Minibinder mutations against adenosylcobinamide kinase

The target is adenosylcobinamide kinase from Eubacteriales, possibly a single domain of it.

Target sequence: MNLIIGGAYQGKLEYARERFGLSDEDICLCSEDRQPDLSKSCLYHVEQFVMLCMKNGRDPALELADWQKEHKDGLLICEDIFCGVVPTDRQTRLWREATGRFMSWAAREAESVTRIFCGLPQKIK

Starting binder: MSKEEEFLRALEAFRKMIKAGAHKEYYGPDISEEEVYYAFFDEVKRIFKADEDPDFDDFLKSVLKELLQ

Computed backbone of the complex, before any changes:
């Protein structure tokens, strides 16, 4: 499993397509309102999946345990949502916390972690 | 590709982020465009290890001065 992180508009998906040879059929766009298609090897906007899990009282790491086993070269793409002013909204604060816990798990499990900053890849692991 | 070419591509991507307003999400809603450019150049210096490349560091300084005029 591999992890790509970075803020909005940093070119995470473009990097992922080139580095991992992904086509649109390999990529699931995650949503806070709809279960992801876990047959896909790449989960894009995984922070939205964390919100979905939070709304339904589910642990996103446990929900992806089988996906991780089935997709040994699987890719998670997560937006860095920890920048900027701390939100006053309770749901958004809880979402940041849940995403932080999920990101800690994903970073421990991943064979590679890459941060994208304005198209520049920065390998962390 | 040279460091200068790679940087100029990153700068173009960064300017698109500013034009879309996404920099306010990343740095906070009250950040000035000047402060955003300083933050961007600080990050680039770390990524390229500019402290180990005086010619590239000088290139970065000249581009920043031109952008802030």
């Amino acid at each position: 499993m591999n992890l790509i992180i970075g803020g909005a508009y940093q070119g995470k998906l473009e990097y992922a397509r080139e580095r991992f040879g992904l086509s649109d059929e390999d990529i699931c766009l995650c949503s806070e309102d709809r279960q992801p298609d876990l047959s896909k090897s790449c989960l894009y906007h995984v922070e939205q999946f964390v919100m979905l899990c939070m709304k339904n009282g589910r642990d996103p790491a446990l929900e992806l345990a089988d996906w991780q086993k089935e997709h040994k070269d699987g890719l998670l793409i997560c937006e860095d949502i920890f920048c900027g002013v701390v939100p006053t909204d309770r749901q958004t604060r809880l979402w940041r916390e849940a995403t932080g816990r999920f990101m800690s798990w994903a970073a421990r499990e991943a064979e590679s972690v890459t941060r994208i900053f304005c198209g520049l890849p920065q390998k962390i692991k | 590709m040279s460091k200068e070419e790679e940087f100029l591509r990153a700068l173009e991507a960064f300017r698109k982020m500013i034009k879309a307003g996404a920099h306010k999400e990343y740095y906070g809603p009250d950040i000035s465009e000047e402060e955003v450019y300083y933050a961007f150049f600080d990050e680039v210096k770390r990524i390229f290890k500019a402290d180990e490349d005086p010619d590239f560091d000088d290139f970065l300084k000249s581009v920043l001065k031109e952008l802030l005029q």

All structures and binding effects here are computed, not measured.

Round 1. Glu43Tyr and Phe48His, both in helix 3 of the starting binder, are predicted to be harmful. Glu43 forms a salt bridge with target Arg115 and lies against target Phe117, while Phe48 rests on target Leu120. The variant has no reliable binding pose. Losing the charge pair or putting a polar ring beside leucine could be responsible.

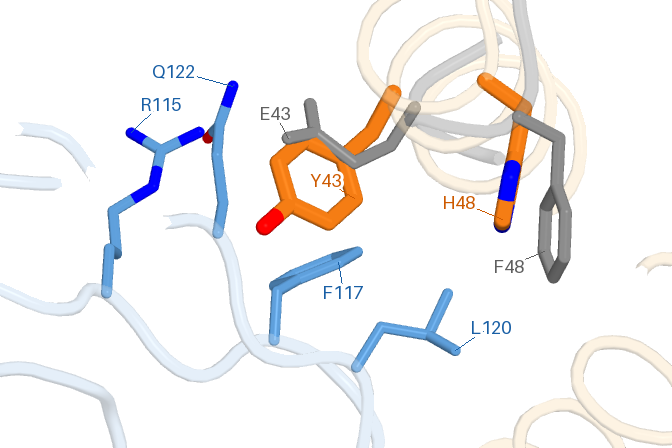
Glu43Tyr and Phe48His near target Arg115, Phe117 and Leu120, with old side chains gray, new ones orange and target residues blue. Only one of the repeated predictions is pictured each time, with dashes for its possible hydrogen bonds; some don't hold up in repeat predictions, and the text doesn't count them.

Round 2. With Tyr27Leu and Glu43Tyr, computed binding goes down. Tyr27, in helix 2, only grazes target Gly84 and Phe117 beforehand, and the variant cannot be placed with confidence. Glu43Tyr is common to both rounds, which casts suspicion on the missing acid.

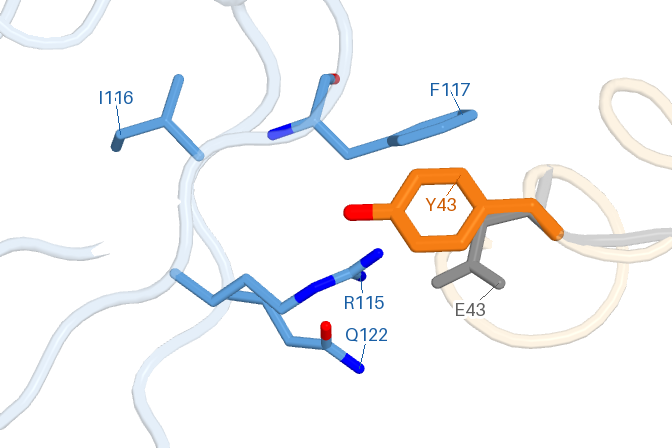
Glu43Tyr, overlaid on the earlier design's pose, near target Arg115 and Phe117.

Round 3. Ala13Val and Phe48Leu improve the modelled interface and give a new running best. In helix 1, Val13 keeps alanine's contact with target Cys118 and also reaches target Gln10. Leu48 only brushes target Leu120, and binder Glu6 eases away from it, but binder Val44 now meets both that leucine and target Phe117. Fuller packing at 13 or resettling around 44 may explain the gain.

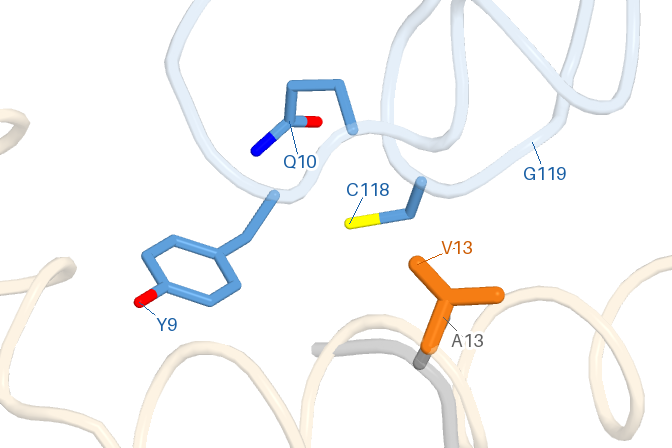
Ala13Val beside target Gln10 and Cys118.

Round 4. The predicted effect of Phe14Tyr with Val44Ala is negative. Tyr14 touches target Cys118 as phenylalanine does, but Ala44 largely loses valine's hold on target Phe117 and Leu120. Binder Leu48 closes onto that leucine, apparently without compensating for thinner packing or the added hydroxyl.

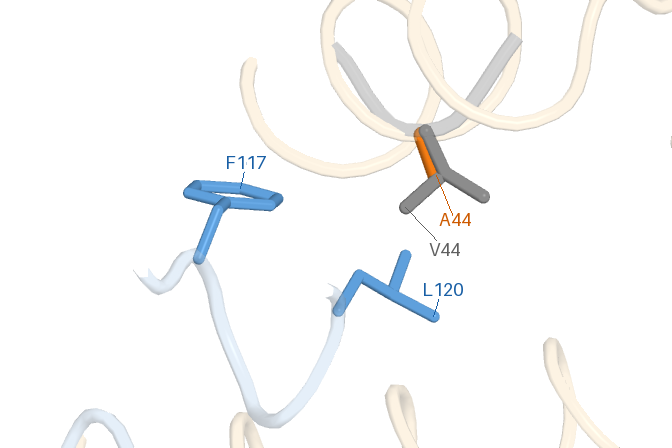
Val44Ala opposite target Phe117 and Leu120.

Round 5. Glu6Trp and Phe14Thr, both in helix 1, sharply reduce predicted binding. Glu6 sits at the fringe near target Leu120, and Phe14 covers target Cys118. No dependable pose emerges, so contacts cannot show whether the bulky indole or the short, polar threonine is the problem.

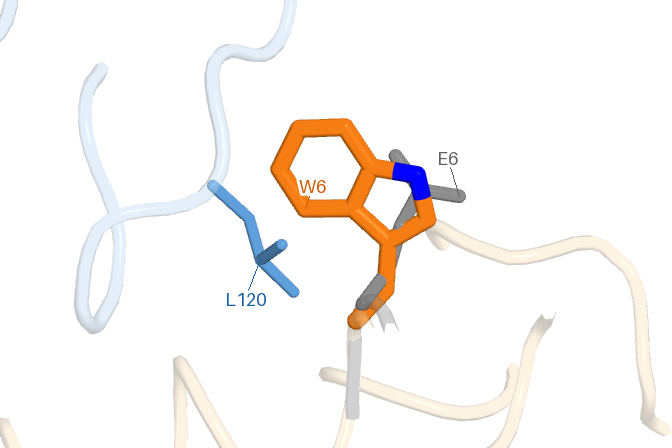
Glu6Trp near target Leu120.

Round 6. Computed binding drops with Glu43Gln and Ile47Val. Gln43 stays against target Phe117, but its neutral amide cannot keep the salt bridge to target Arg115. The smaller Val47 still touches target Phe117 and Leu120. Binder Val13 loses target Gln10, and binder Val44 loses target Leu120. Both lost charge and looser packing plausibly contribute.

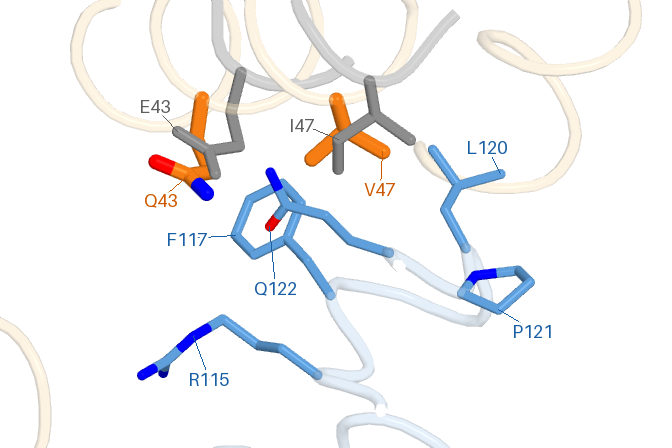
Glu43Gln and Ile47Val facing target Arg115, Phe117 and Leu120.

Round 7. Under Ile47Met and Leu48Ile, the modelled interface deteriorates. Met47 retains target Phe117 and Leu120 and extends to target Gln122. Ile48 and binder Glu6 both move into contact with target Leu120, while binder Val13 loses target Gln10. These mostly added contacts do not explain the decline.

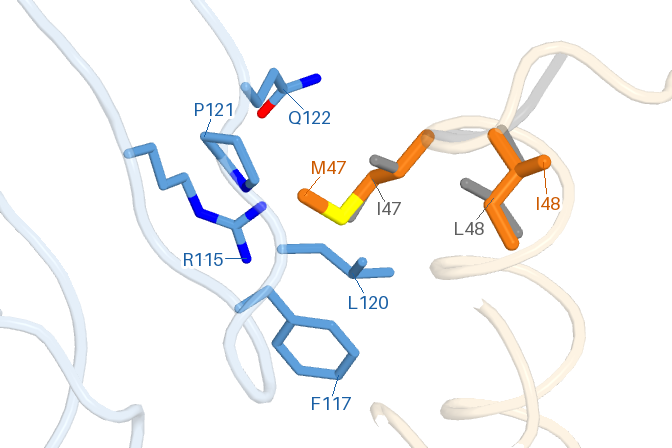
Ile47Met and Leu48Ile near target Phe117, Leu120 and Gln122.

Round 8. Val13Ile with Phe14Met is predicted to be helpful, and the pair enters the running best. Both new side chains pack against target Cys118, though Ile13 lacks valine's contact with target Gln10. Binder Leu48 settles onto target Leu120, while binder Ala20 leaves target Tyr9 and binder Val44 leaves target Phe117. A larger aliphatic group beside a flexible methionine may fit the cysteine better, but their contributions cannot be separated.

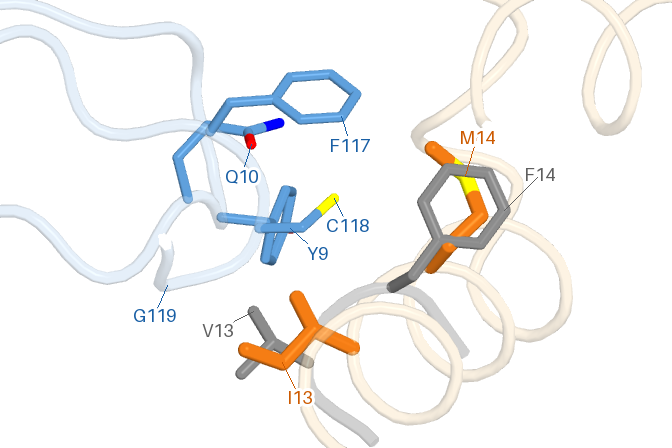
Val13Ile and Phe14Met around target Gln10 and Cys118.

Round 9. Predicted binding is reduced by Ile13Val and Phe40Tyr. Val13 regains target Gln10, but Tyr40, in helix 3, keeps only target Phe117 and gives up target Cys118. Binder Met17 gains target Gln10 and Cys118, and binder Ala20 regains target Tyr9, while the binder's loop residue Pro29 loses target Val85. The hydroxyl may disturb a nonpolar patch, or isoleucine may simply fill position 13 better.

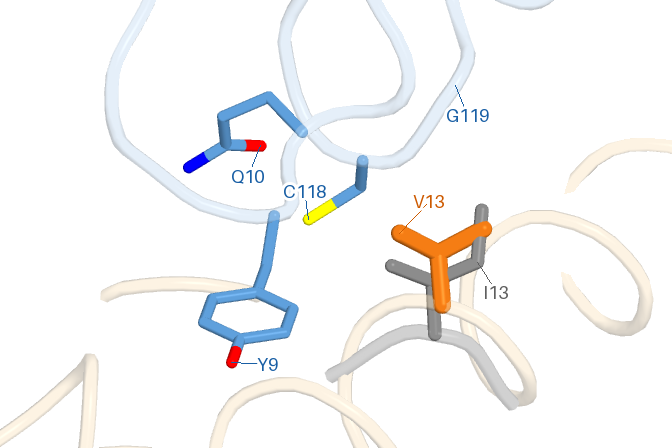
Ile13Val beside target Gln10 and Cys118.

Round 10. Glu6Asn and Glu43Asp have a negative predicted effect. Position 6 remains on the margin of target Leu120. Asp43 still touches target Phe117 but makes no salt bridge with target Arg115, despite its charge. Being a methylene shorter than glutamate, it probably falls short.

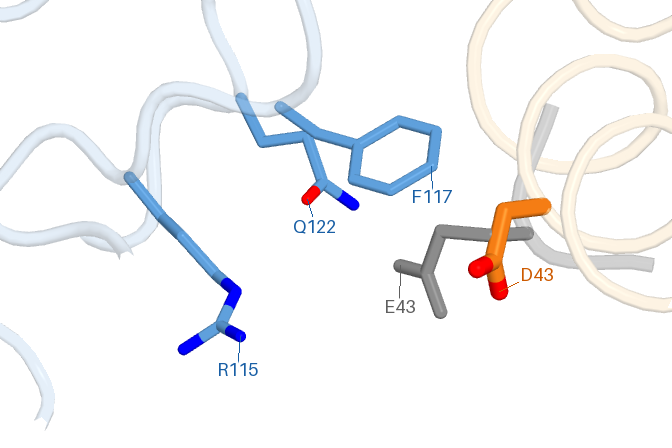
Glu43Asp near target Arg115 and Phe117.

Round 11. Glu6Gln with Tyr26Glu is predicted to be harmless, scoring about level with the running best, which stays in place. Gln6 remains peripheral. Tyr26, in helix 2, lies against target Gly7 and Cys83 and shares a backbone hydrogen bond with target Gly84, whereas Glu26 only skims the first two and lacks the bond. Binder Met17 and Val44 gain packing as Pro29 and Leu48 lose it. The tyrosine ring appears dispensable.

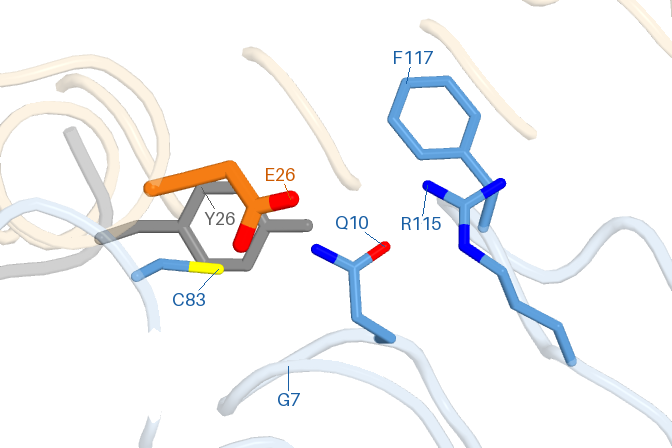
Tyr26Glu near target Gly7 and Cys83.

Round 12. Computed binding falls steeply with Ala10Trp and Tyr26Leu. Ala10, in helix 1, sits against target Cys118 and Leu120, and Tyr26 has the contacts just described. The variant yields no trustworthy pose. Tryptophan may crowd a space sized for a methyl group, although the leucine could also contribute.

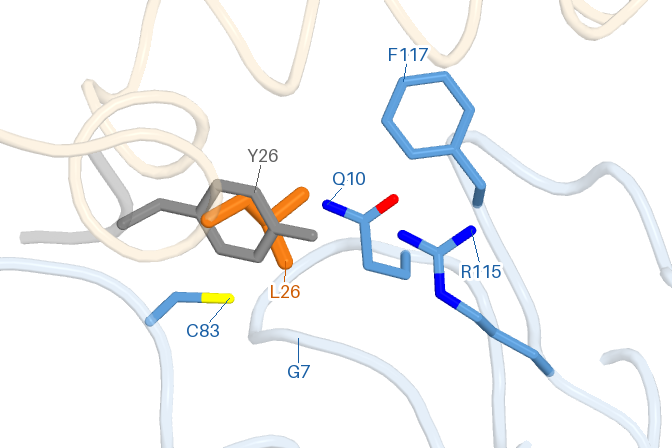
Tyr26Leu near target Gly7 and Cys83.

Round 13. Met14Val and Met17His make the modelled interface deteriorate markedly. His17, in helix 1, preserves methionine's packing on target Tyr9 and adds a hydrogen bond to its backbone, but Val14 hardly reaches target Cys118. Binder Tyr26 loses target Gly7, and binder Leu48 loses target Leu120. Together with Thr14 earlier, this suggests that short, branched side chains suit position 14 poorly.

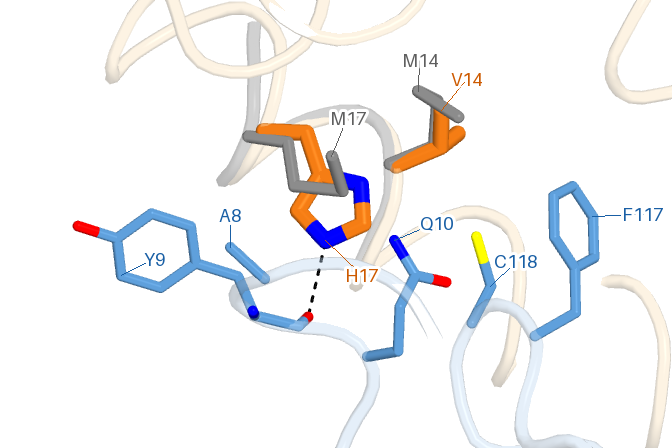
Met14Val and Met17His near target Tyr9 and Cys118.

Round 14. Ile13Glu and Leu68Ala are predicted to be harmful. Glu13 still contacts target Cys118, and position 68, in helix 4, has no consistent target contact either way. Binder Ala20 and Val44 even regain target Tyr9 and Phe117, respectively. The contacts leave the loss unexplained; a charge on nonpolar surface or a less stable binder fold are possibilities.

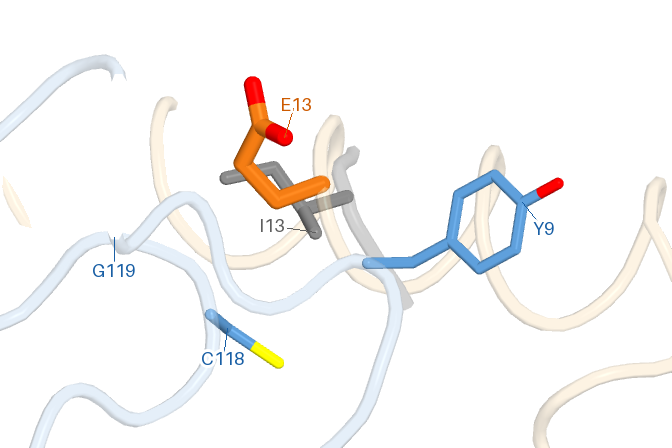
Ile13Glu beside target Cys118.

Round 15. With Ala22Gly and Tyr26Asn, both in helix 2, predicted binding is greatly improved, and this variant becomes the running best. Gly22 nearly lets go of target Tyr9, which binder Ala20 now contacts. Asn26 gives up target Cys83 and the bond to target Gly84, but packs against target Gly7 and Ala8 and hydrogen-bonds to the Ala8 backbone. Binder Glu25 also reaches that alanine, though it comes near the like-charged target Glu79. Smaller residues may let the helix nestle against this loop, with the amide satisfying exposed backbone.

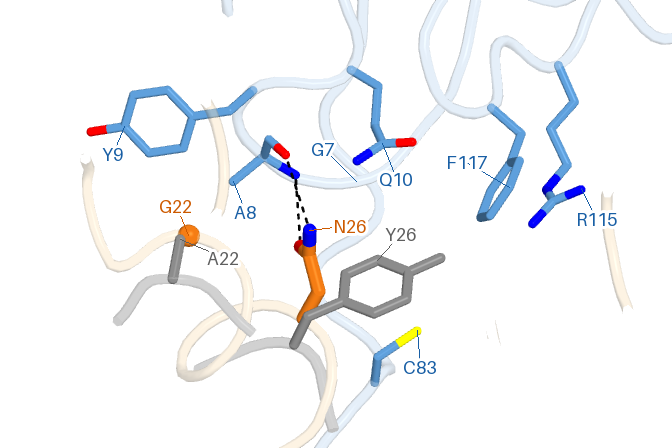
Ala22Gly and Tyr26Asn along target Gly7, Ala8 and Tyr9.

Round 16. Ala20Leu and Asn26Phe have a strongly negative predicted effect. Leu20, in helix 1, loses alanine's contact with target Tyr9 and finds no stable replacement. Phe26 touches target Gly7 and Phe117 but loses both the packing and the hydrogen bond at target Ala8. Binder Glu25 also withdraws from target Ala8 and Glu79. The added bulk seems to undo the close fit along the loop.

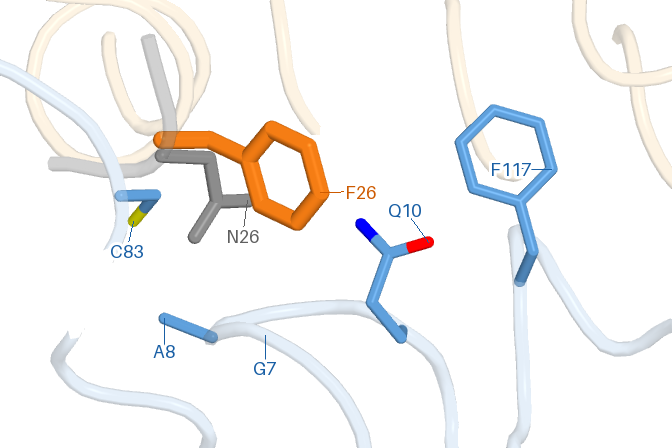
Asn26Phe near target Gly7, Ala8 and Phe117.

Round 17. Computed binding goes down with Glu6Tyr and Glu43Asn. Tyr6 makes fuller contact with target Leu120, where binder Val44 also takes over from binder Leu48. Asn43 keeps target Phe117 but loses the salt bridge to target Arg115. Extra packing at the edge apparently cannot replace that charge pair.

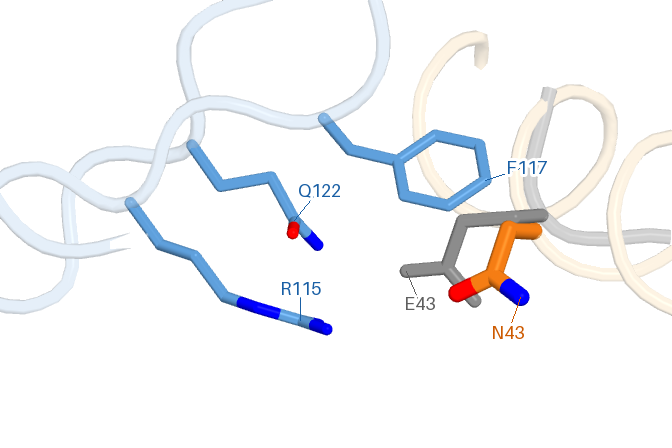
Glu43Asn near target Arg115 and Phe117.

Round 18. Met17Leu with Glu25Trp is predicted to be very harmful. Leu17 still meets target Tyr9. Trp25 turns a likely repulsion with target Glu79 into a hydrogen bond, but loses target Ala8. Binder Ala10, Ala20 and Leu48 lose target Cys118, Tyr9 and Leu120, respectively, while binder Val44 gains target Phe117 and Leu120. The scattered losses suggest a shifted fit that outweighs the new bond.

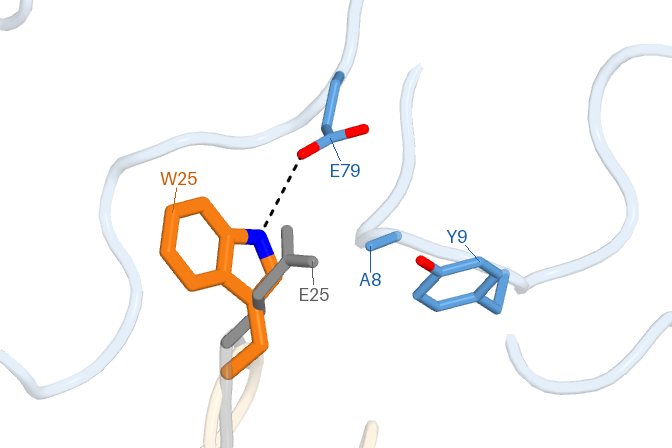
Glu25Trp near target Ala8 and Glu79.

The best design overall comes from round 15 and carries Ala13Ile, Phe14Met, Ala22Gly, Tyr26Asn and Phe48Leu. Its predicted binding is far better than the starting binder's, and its interface is modelled with confidence.

Final binder: MSKEEEFLRALEIMRKMIKAGGHKENYGPDISEEEVYYAFFDEVKRILKADEDPDFDDFLKSVLKELLQ

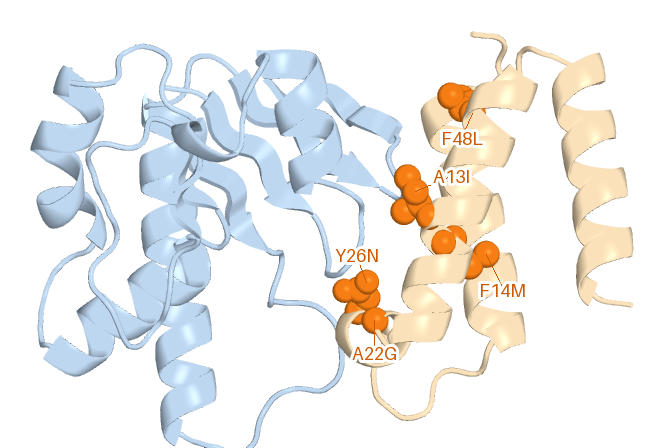
The final complex, with the target pale blue, the binder pale orange and side chains that differ from the start as orange spheres.

The predictions favor nonpolar cover over target Phe117, Cys118 and Leu120. Binder helix 1 supplies a small Ala10, an aliphatic Ile13 and a long, flexible Met14, and helix 3 adds Phe40, Ile47 and Leu48. Along the target loop from Gly7 to Tyr9, they favor compact binder residues at 20 and 22, Met17 against the tyrosine, and Asn26 bonding to the backbone. Binder Pro29 covers target Val85.

Binder position 43 appears to need glutamate's charge and length to reach target Arg115, since every variant replacing it has lower predicted binding. The final model also pairs binder Arg9 with target Glu18, though no mutation tests this.

The predictions argue against bulk at binder positions 10, 20 and 25, nonpolar replacements at 26, short branched residues at 14, charge at 13 and an added hydroxyl at 40. Because all mutations come in pairs, these preferences remain inferences, and an extra contact or hydrogen bond does not by itself promise better computed binding.